# Fitting a minibinder to a ribosome-associated protein

A β-sheet face that mixes greasy side chains with charges of both signs poses an awkward problem: a binder must cover it without stranding polar groups away from water. The site on this target, an HPF/RaiA family ribosome-associated protein from Bacteroidota, was such a face, bordered by loops. All structures and binding effects described here were computed, not measured.

Target sequence: MKIQFNTDKTIIGDERHEDFFTSQIATELDRFQSHISRIEAHLSDENGKKKGIGDMRCLLEARIEGKQPIAVSFQANTMEQAVSGALEKLKASLNTIIGHMQNH

Starting 83-residue minibinder: QNFAFLRMLFKKLDSDSLSFLRAFRDVLEEYAEKLPPGDPRAEELRSIIAELDRVIAVGDDFKKDPEFERVKQRIKDFLEANQ

Each trial edited the incumbent, the best binder so far, and was compared with it.

## Trial 1

Binder aspartate 16 was changed to asparagine and phenylalanine 20 to valine. Asp16, in a loop, had formed a salt bridge with target Arg63 near the like-charged Glu61, while Phe20, in helix 2, had rested on target Leu59.

The predicted effect was negative, and no reliable pose emerged. Lost charge pairing or reduced hydrophobic cover could have been responsible.

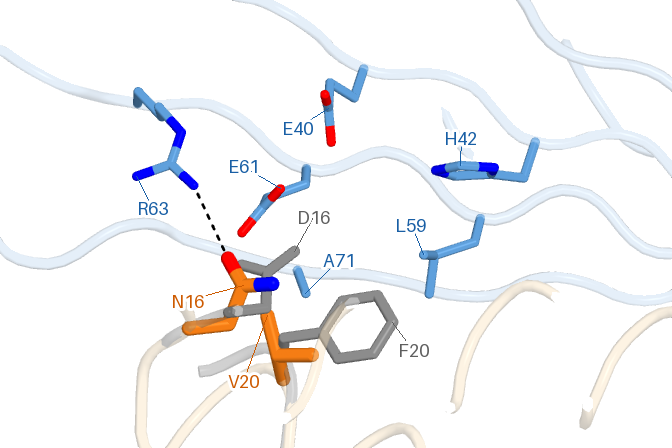
Phenylalanine 20 to valine and aspartate 16 to asparagine near target Leu59, Glu61 and Arg63, with old side chains gray, new ones orange and target residues blue. The close-ups each come from a single predicted structure, whose polar contacts are dashed; the text counts only contacts that most of the models share.

## Trial 2

Binder phenylalanine 3, in the N-terminal loop, was changed to arginine. It had only grazed target Glu46.

The variant was predicted to bind more weakly. Arg3 found no lasting partner, binder Asn2 and Phe5 lost hydrogen bonds to target Glu46, and Phe5 left target Cys58. The edit may have unsettled the start of helix 1.

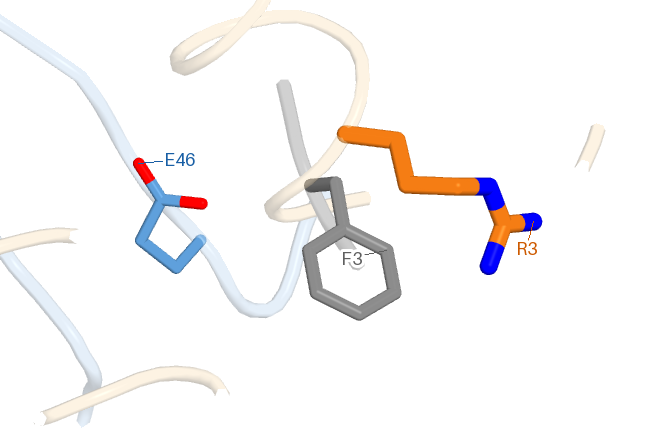
Phenylalanine 3 to arginine, with target Glu46.

## Trial 3

Binder phenylalanine 5 was changed to aspartate and valine 27 to arginine. Phe5, in helix 1, had lain against target His42, Ser44, Glu46, Arg57, Cys58 and Leu59, its backbone hydrogen-bonded to Glu46. Val27, in helix 2, had brushed target Arg57 and Ser73.

The pair was predicted to be severely damaging, and the binder could not be placed with confidence. Burying a carboxylate was plausibly costly, but so was bringing another positive charge toward target Arg57.

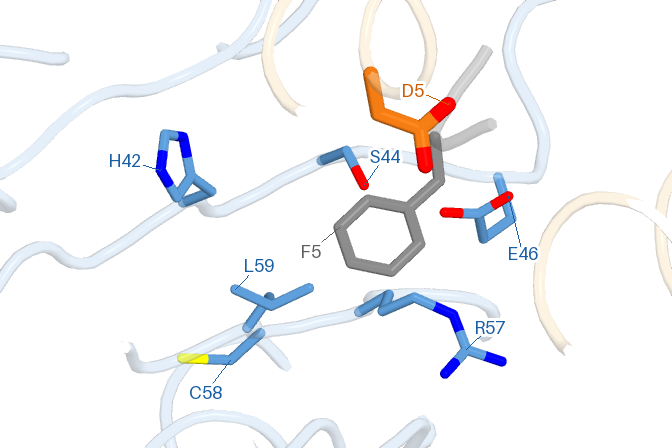
Phenylalanine 5 to aspartate, with target His42, Ser44, Glu46, Arg57 and Leu59.

## Trial 4

Binder tyrosine 31, in helix 2, was changed to histidine. It had hydrogen-bonded to target Glu46 and leaned on target Arg57.

The edit was predicted to be neutral and was not kept. His31 preserved both interactions, suggesting that either polar ring could serve, and binder Met8 gained contact with target Asp8.

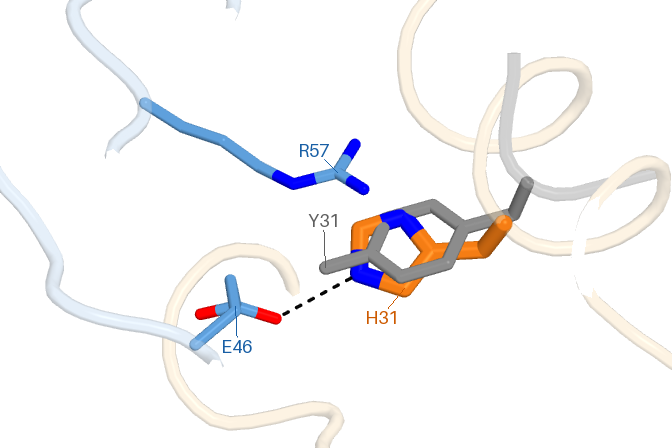
Tyrosine 31 to histidine, with target Glu46 and Arg57.

## Trial 5

Binder alanine 4 was changed to lysine and phenylalanine 5 to leucine. Both had made backbone hydrogen bonds to target Glu46, and the ring had spanned the sheet from target His42 to Leu59.

The combination was expected to hurt badly, leaving no dependable pose. Leucine may have filled the ring's place poorly, or lysine may have crowded the start of the helix.

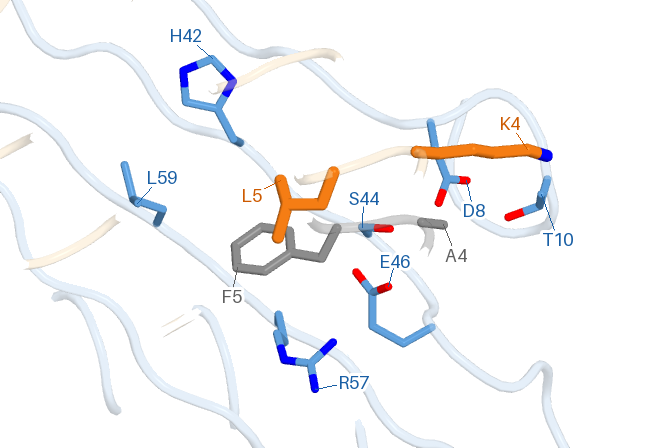
Phenylalanine 5 to leucine and alanine 4 to lysine, with target Asp8, His42, Glu46, Arg57 and Leu59.

## Trial 6

Binder alanine 23 was changed to glycine and glutamate 30 to alanine, both in helix 2. Ala23 had touched target Ala71, and Glu30 had paired with target Arg57.

The predicted effect was strongly negative, and the pose became uncertain. Glycine tends to loosen helices and alanine cannot form a salt bridge, but their contributions could not be separated.

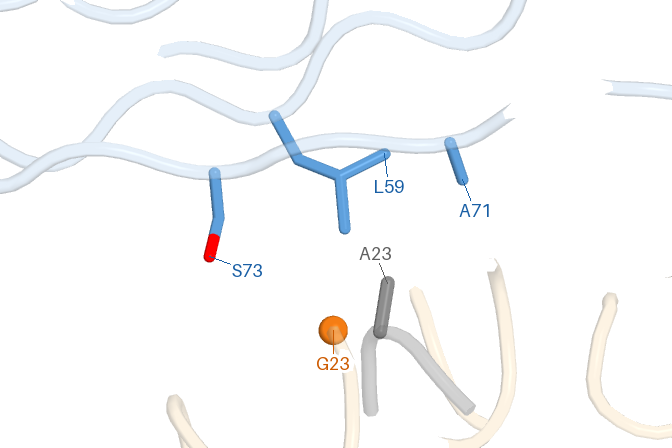
Alanine 23 to glycine, with target Leu59, Ala71 and Ser73.

## Trial 7

Binder aspartate 16 was changed to glycine and serine 19 to proline. Asp16 had bridged to target Arg63 beside Glu61. Ser19, early in helix 2, had touched target Ile70 and hydrogen-bonded to the backbone of Ala71.

The pair was predicted to be tolerated, without gain, and the incumbent stayed. Gly16 skimmed target Glu61 and Pro19 met target Pro69. Binder Lys12 lost its salt bridge to target Glu40, but new contacts may have compensated: binder Phe5 with target Ser44, binder Phe20 with target Glu61, and binder Asp60 with target Gln68.

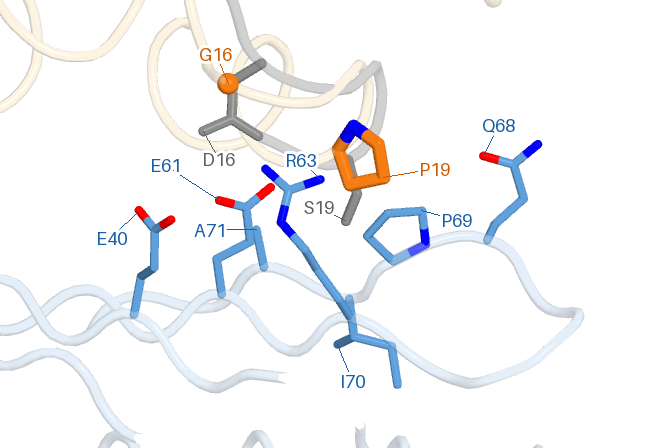
Serine 19 to proline and aspartate 16 to glycine, with target Glu61, Arg63, Pro69, Ile70 and Ala71.

## Trial 8

Binder lysine 12, in helix 1, was changed to asparagine. It had paired with target Glu40 and lain against His42.

Weaker binding was predicted. Asn12 scarcely reached target His42, and binder Ala23 left target Ala71, although binder Met8 picked up target Asp8. Asparagine was probably too short to cover this stretch of sheet.

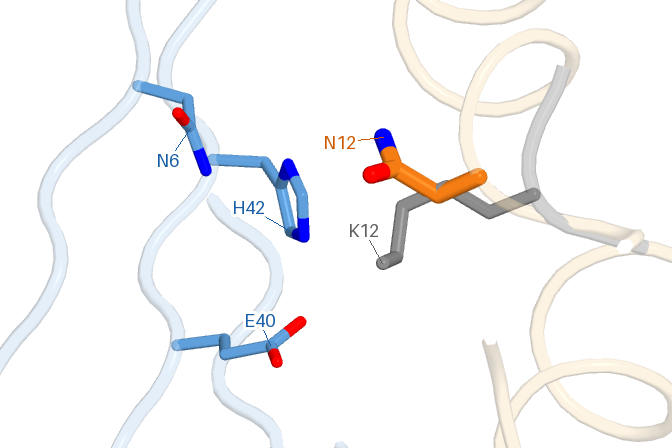
Lysine 12 to asparagine, with target Asn6, Glu40 and His42.

## Trial 9

Binder leucine 9, in helix 1, was changed to tyrosine. It had nestled against target His42 and Leu59.

The edit was predicted to be highly deleterious, and no credible pose remained. A larger, rigid ring with a hydroxyl probably did not fit this close hydrophobic contact.

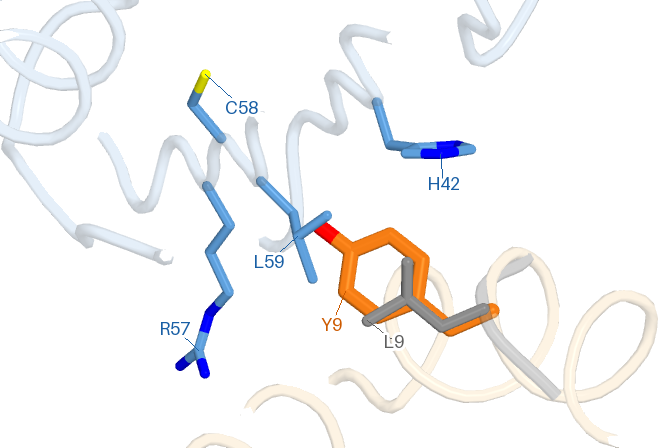
Leucine 9 to tyrosine, laid onto the earlier design's pose, with target His42, Arg57, Cys58 and Leu59.

## Trial 10

Binder serine 19 was changed to leucine. It had sat against target Ile70, hydrogen-bonded to the backbone of Ala71.

The variant was predicted to bind far more weakly, with its placement unresolved. Since compact proline had been tolerated in trial 7, bulk seemed a likelier cause than the missing hydroxyl.

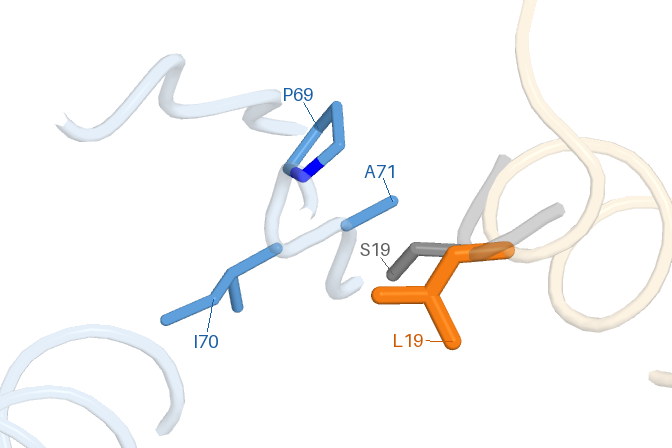
Serine 19 to leucine, with target Pro69, Ile70 and Ala71.

## Trial 11

Binder phenylalanine 5 was changed to methionine. Its ring had covered the target patch around His42, Arg57 and Leu59.

This was expected to hurt. Met5 retained target His42, Ser44 and Arg57 but lost Glu46, Cys58 and Leu59. Neighbouring contacts also slipped, including binder Met8 on target His42. A flexible chain apparently replaced a broad ring only in part.

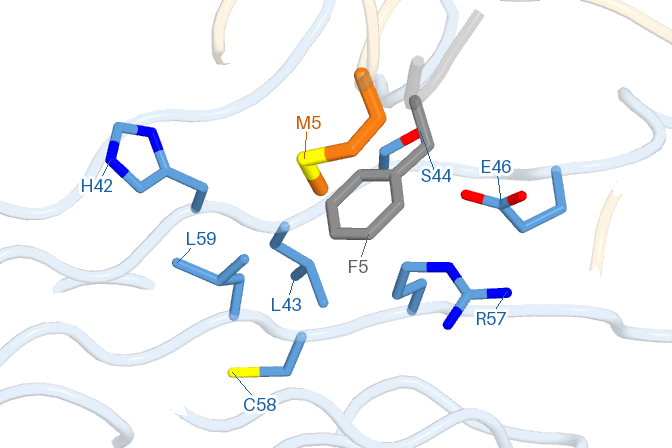
Phenylalanine 5 to methionine, with target His42, Ser44, Arg57, Cys58 and Leu59.

## Trial 12

Binder phenylalanine 5 was changed to arginine. The ring had packed against target Arg57, Cys58, Leu59 and their neighbours.

The predicted effect was sharply negative, with no trustworthy pose. A positive charge probably suited neither the nonpolar surface nor the adjacent target Arg57.

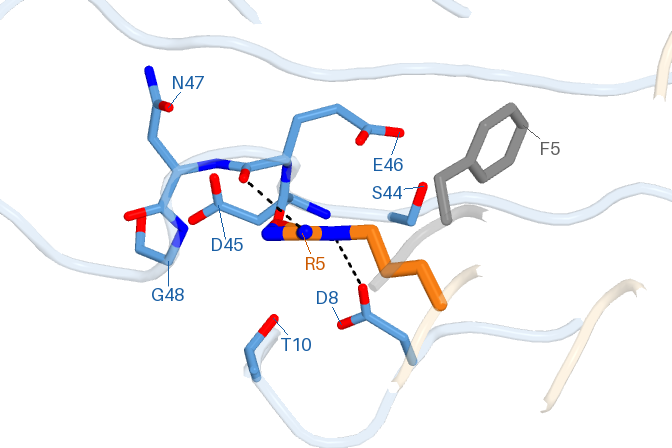
Phenylalanine 5 to arginine, with target Asp8, Thr10, Ser44, Asp45 and Glu46.

## Trial 13

Binder serine 15, at the end of helix 1, was changed to lysine. It had made no persistent contact with the target.

The edit was predicted to be beneficial and entered the incumbent. Lys15 also stayed clear of the target. Binder Met8 gained packing on target Asn6 and binder Tyr31 on target Glu46, while binder Asn2 lost its hydrogen bond to Glu46. Lysine may have steadied the helix, but the contacts gave no direct explanation.

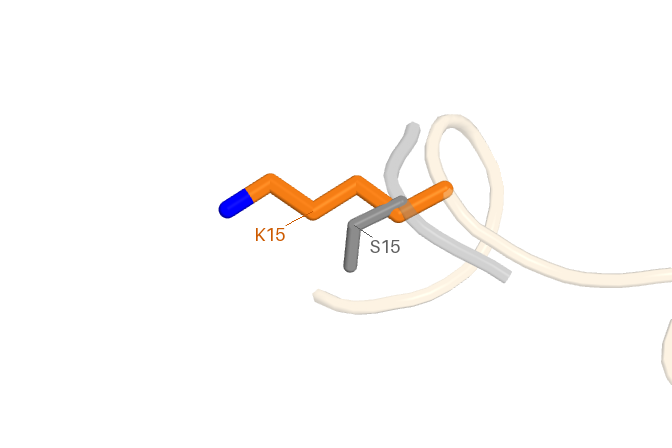
Serine 15 to lysine, with no target residue close enough to be drawn.

## Trial 14

Binder asparagine 2, in the N-terminal loop, was changed to arginine. By then it had only a glancing contact with target Glu46.

Tighter binding was predicted, and the edit was carried forward. Arg2 had no stable partner, binder Phe5 stopped packing on target Glu46, and binder Glu30 lost its salt bridge to target Arg57. These changes did not explain the gain, though longer-range attraction to acidic target residues was possible.

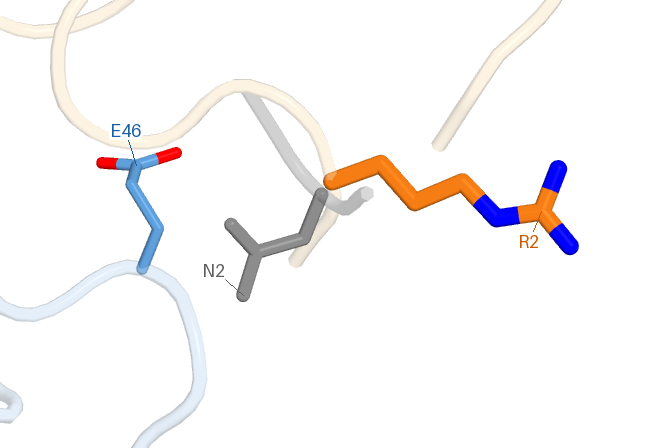
Asparagine 2 to arginine, with target Glu46.

## Trial 15

Binder lysine 12 was changed to tyrosine and valine 27 to leucine. Lys12 had lain on target His42 and paired with Glu40 and Glu61, close to the like-charged Arg63. Val27 had brushed target Arg57 and Ser73.

The predicted effect was positive, and both edits were kept. Tyr12 packed on target Asn6 and His42, while Leu27 grazed target Leu59 and Ser73. Binder Met8 reached target Leu43, and binder Asp16 and Ser17 engaged target Glu61, although binder Ser19 and Phe20 lost target Ala71. Aromatic packing may have outweighed the lost salt bridges, but neither edit could be credited alone.

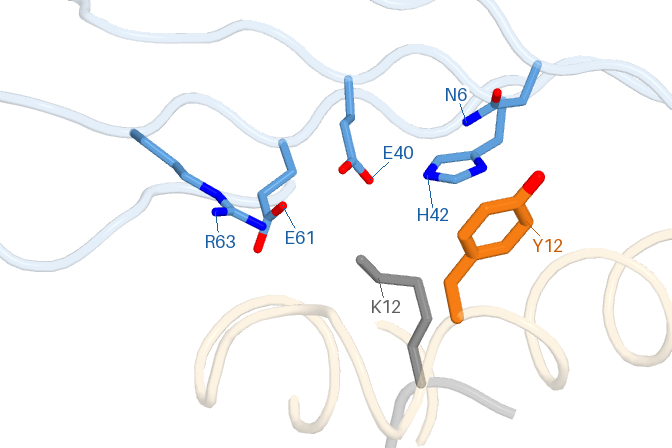
Lysine 12 to tyrosine, with target Asn6, Glu40, His42, Glu61 and Arg63.

## Trial 16

Binder phenylalanine 5 was changed to lysine. It had rested on target Arg57, Cys58 and Leu59, its backbone bonded to Glu46.

The edit was predicted to be very damaging, and no convincing pose was found. Like arginine, lysine presumably brought charge where a nonpolar ring fitted better.

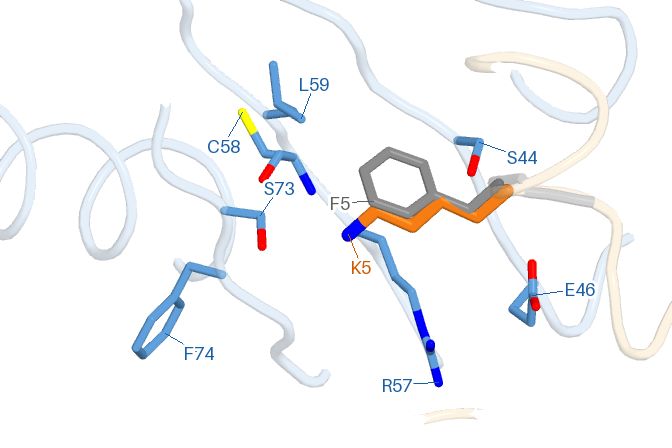
Phenylalanine 5 to lysine, laid onto the earlier design's pose, with target Glu46, Arg57, Cys58 and Leu59.

## Trial 17

Binder aspartate 16 was changed to valine. It had bridged to target Arg63 and touched Glu61, near the negative charges of Glu61 and Glu40.

Much weaker binding was predicted. Val16 held no target contact, and binder Asp60 lost its hydrogen bond to target Gln68, though binder Ser19 regained target Ala71. Glycine had been tolerated in an earlier pair, so branched valine may have strained the loop besides removing the salt bridge.

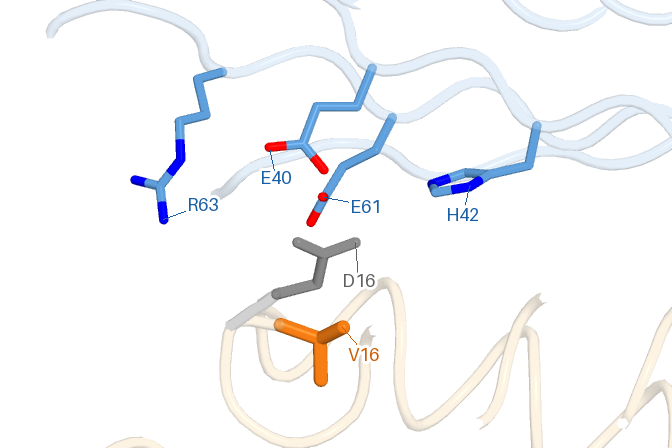
Aspartate 16 to valine, with target Glu40, His42, Glu61 and Arg63.

## Trial 18

Binder tyrosine 12 was changed to methionine. Its ring had covered target Asn6 and His42.

The change was predicted to be deleterious. Met12 kept target His42 but lost Asn6, while binder Leu27 settled onto target Ser73. With Leu27 present in both designs, the comparison suggested that the tyrosine itself contributed, probably through its broader surface.

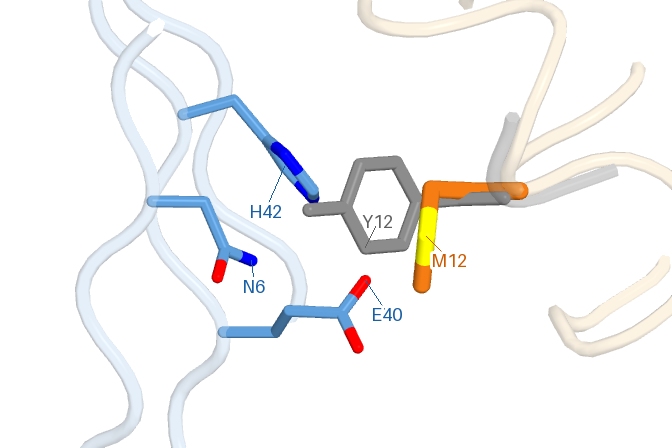
Tyrosine 12 to methionine, with target Asn6, Glu40 and His42.

## What this target wants from a binder

The best design came from trial 15 and carried Arg2, Tyr12, Lys15 and Leu27. It was predicted to bind far more tightly than the start, with a confidently modelled interface.

Final sequence: QRFAFLRMLFKYLDKDSLSFLRAFRDLLEEYAEKLPPGDPRAEELRSIIAELDRVIAVGDDFKKDPEFERVKQRIKDFLEANQ

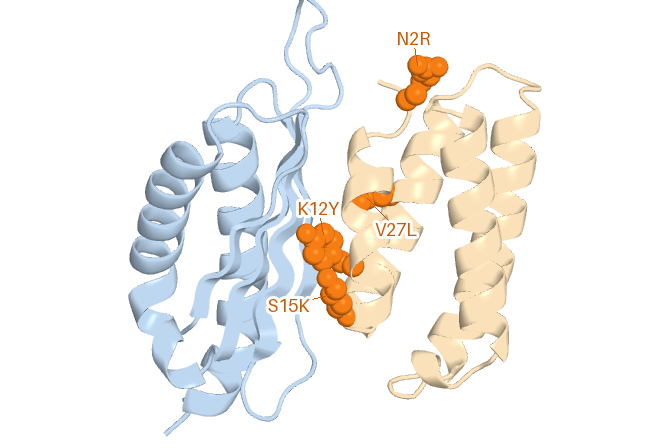
The final complex, with the target pale blue, the binder pale orange and side chains that differ from the start as orange spheres.

The predictions favored a hydrophobic centre: binder Phe5 on target Arg57, Cys58 and Leu59, and binder Leu9 on target His42 and Leu59. Binder Met8 and Phe20 extended this packing, though neither was edited alone. Beside it, they favored tyrosine at binder position 12, reaching target Asn6 and His42.

At the rim, the favored design used backbone hydrogen bonds from binder Ala4 and Phe5 to target Glu46, and a polar ring at position 31, where tyrosine or histidine met target Glu46 and Arg57. Binder Asp16 paired with target Arg63, and a compact residue at position 19 fitted beside target Pro69. Arginine at binder position 2 and lysine at 15 were expected to help without steady contact.

The predictions argued against charge or a flexible chain at binder position 5, tyrosine at 9, asparagine or methionine at 12, valine at 16, leucine at 19 and arginine at 3.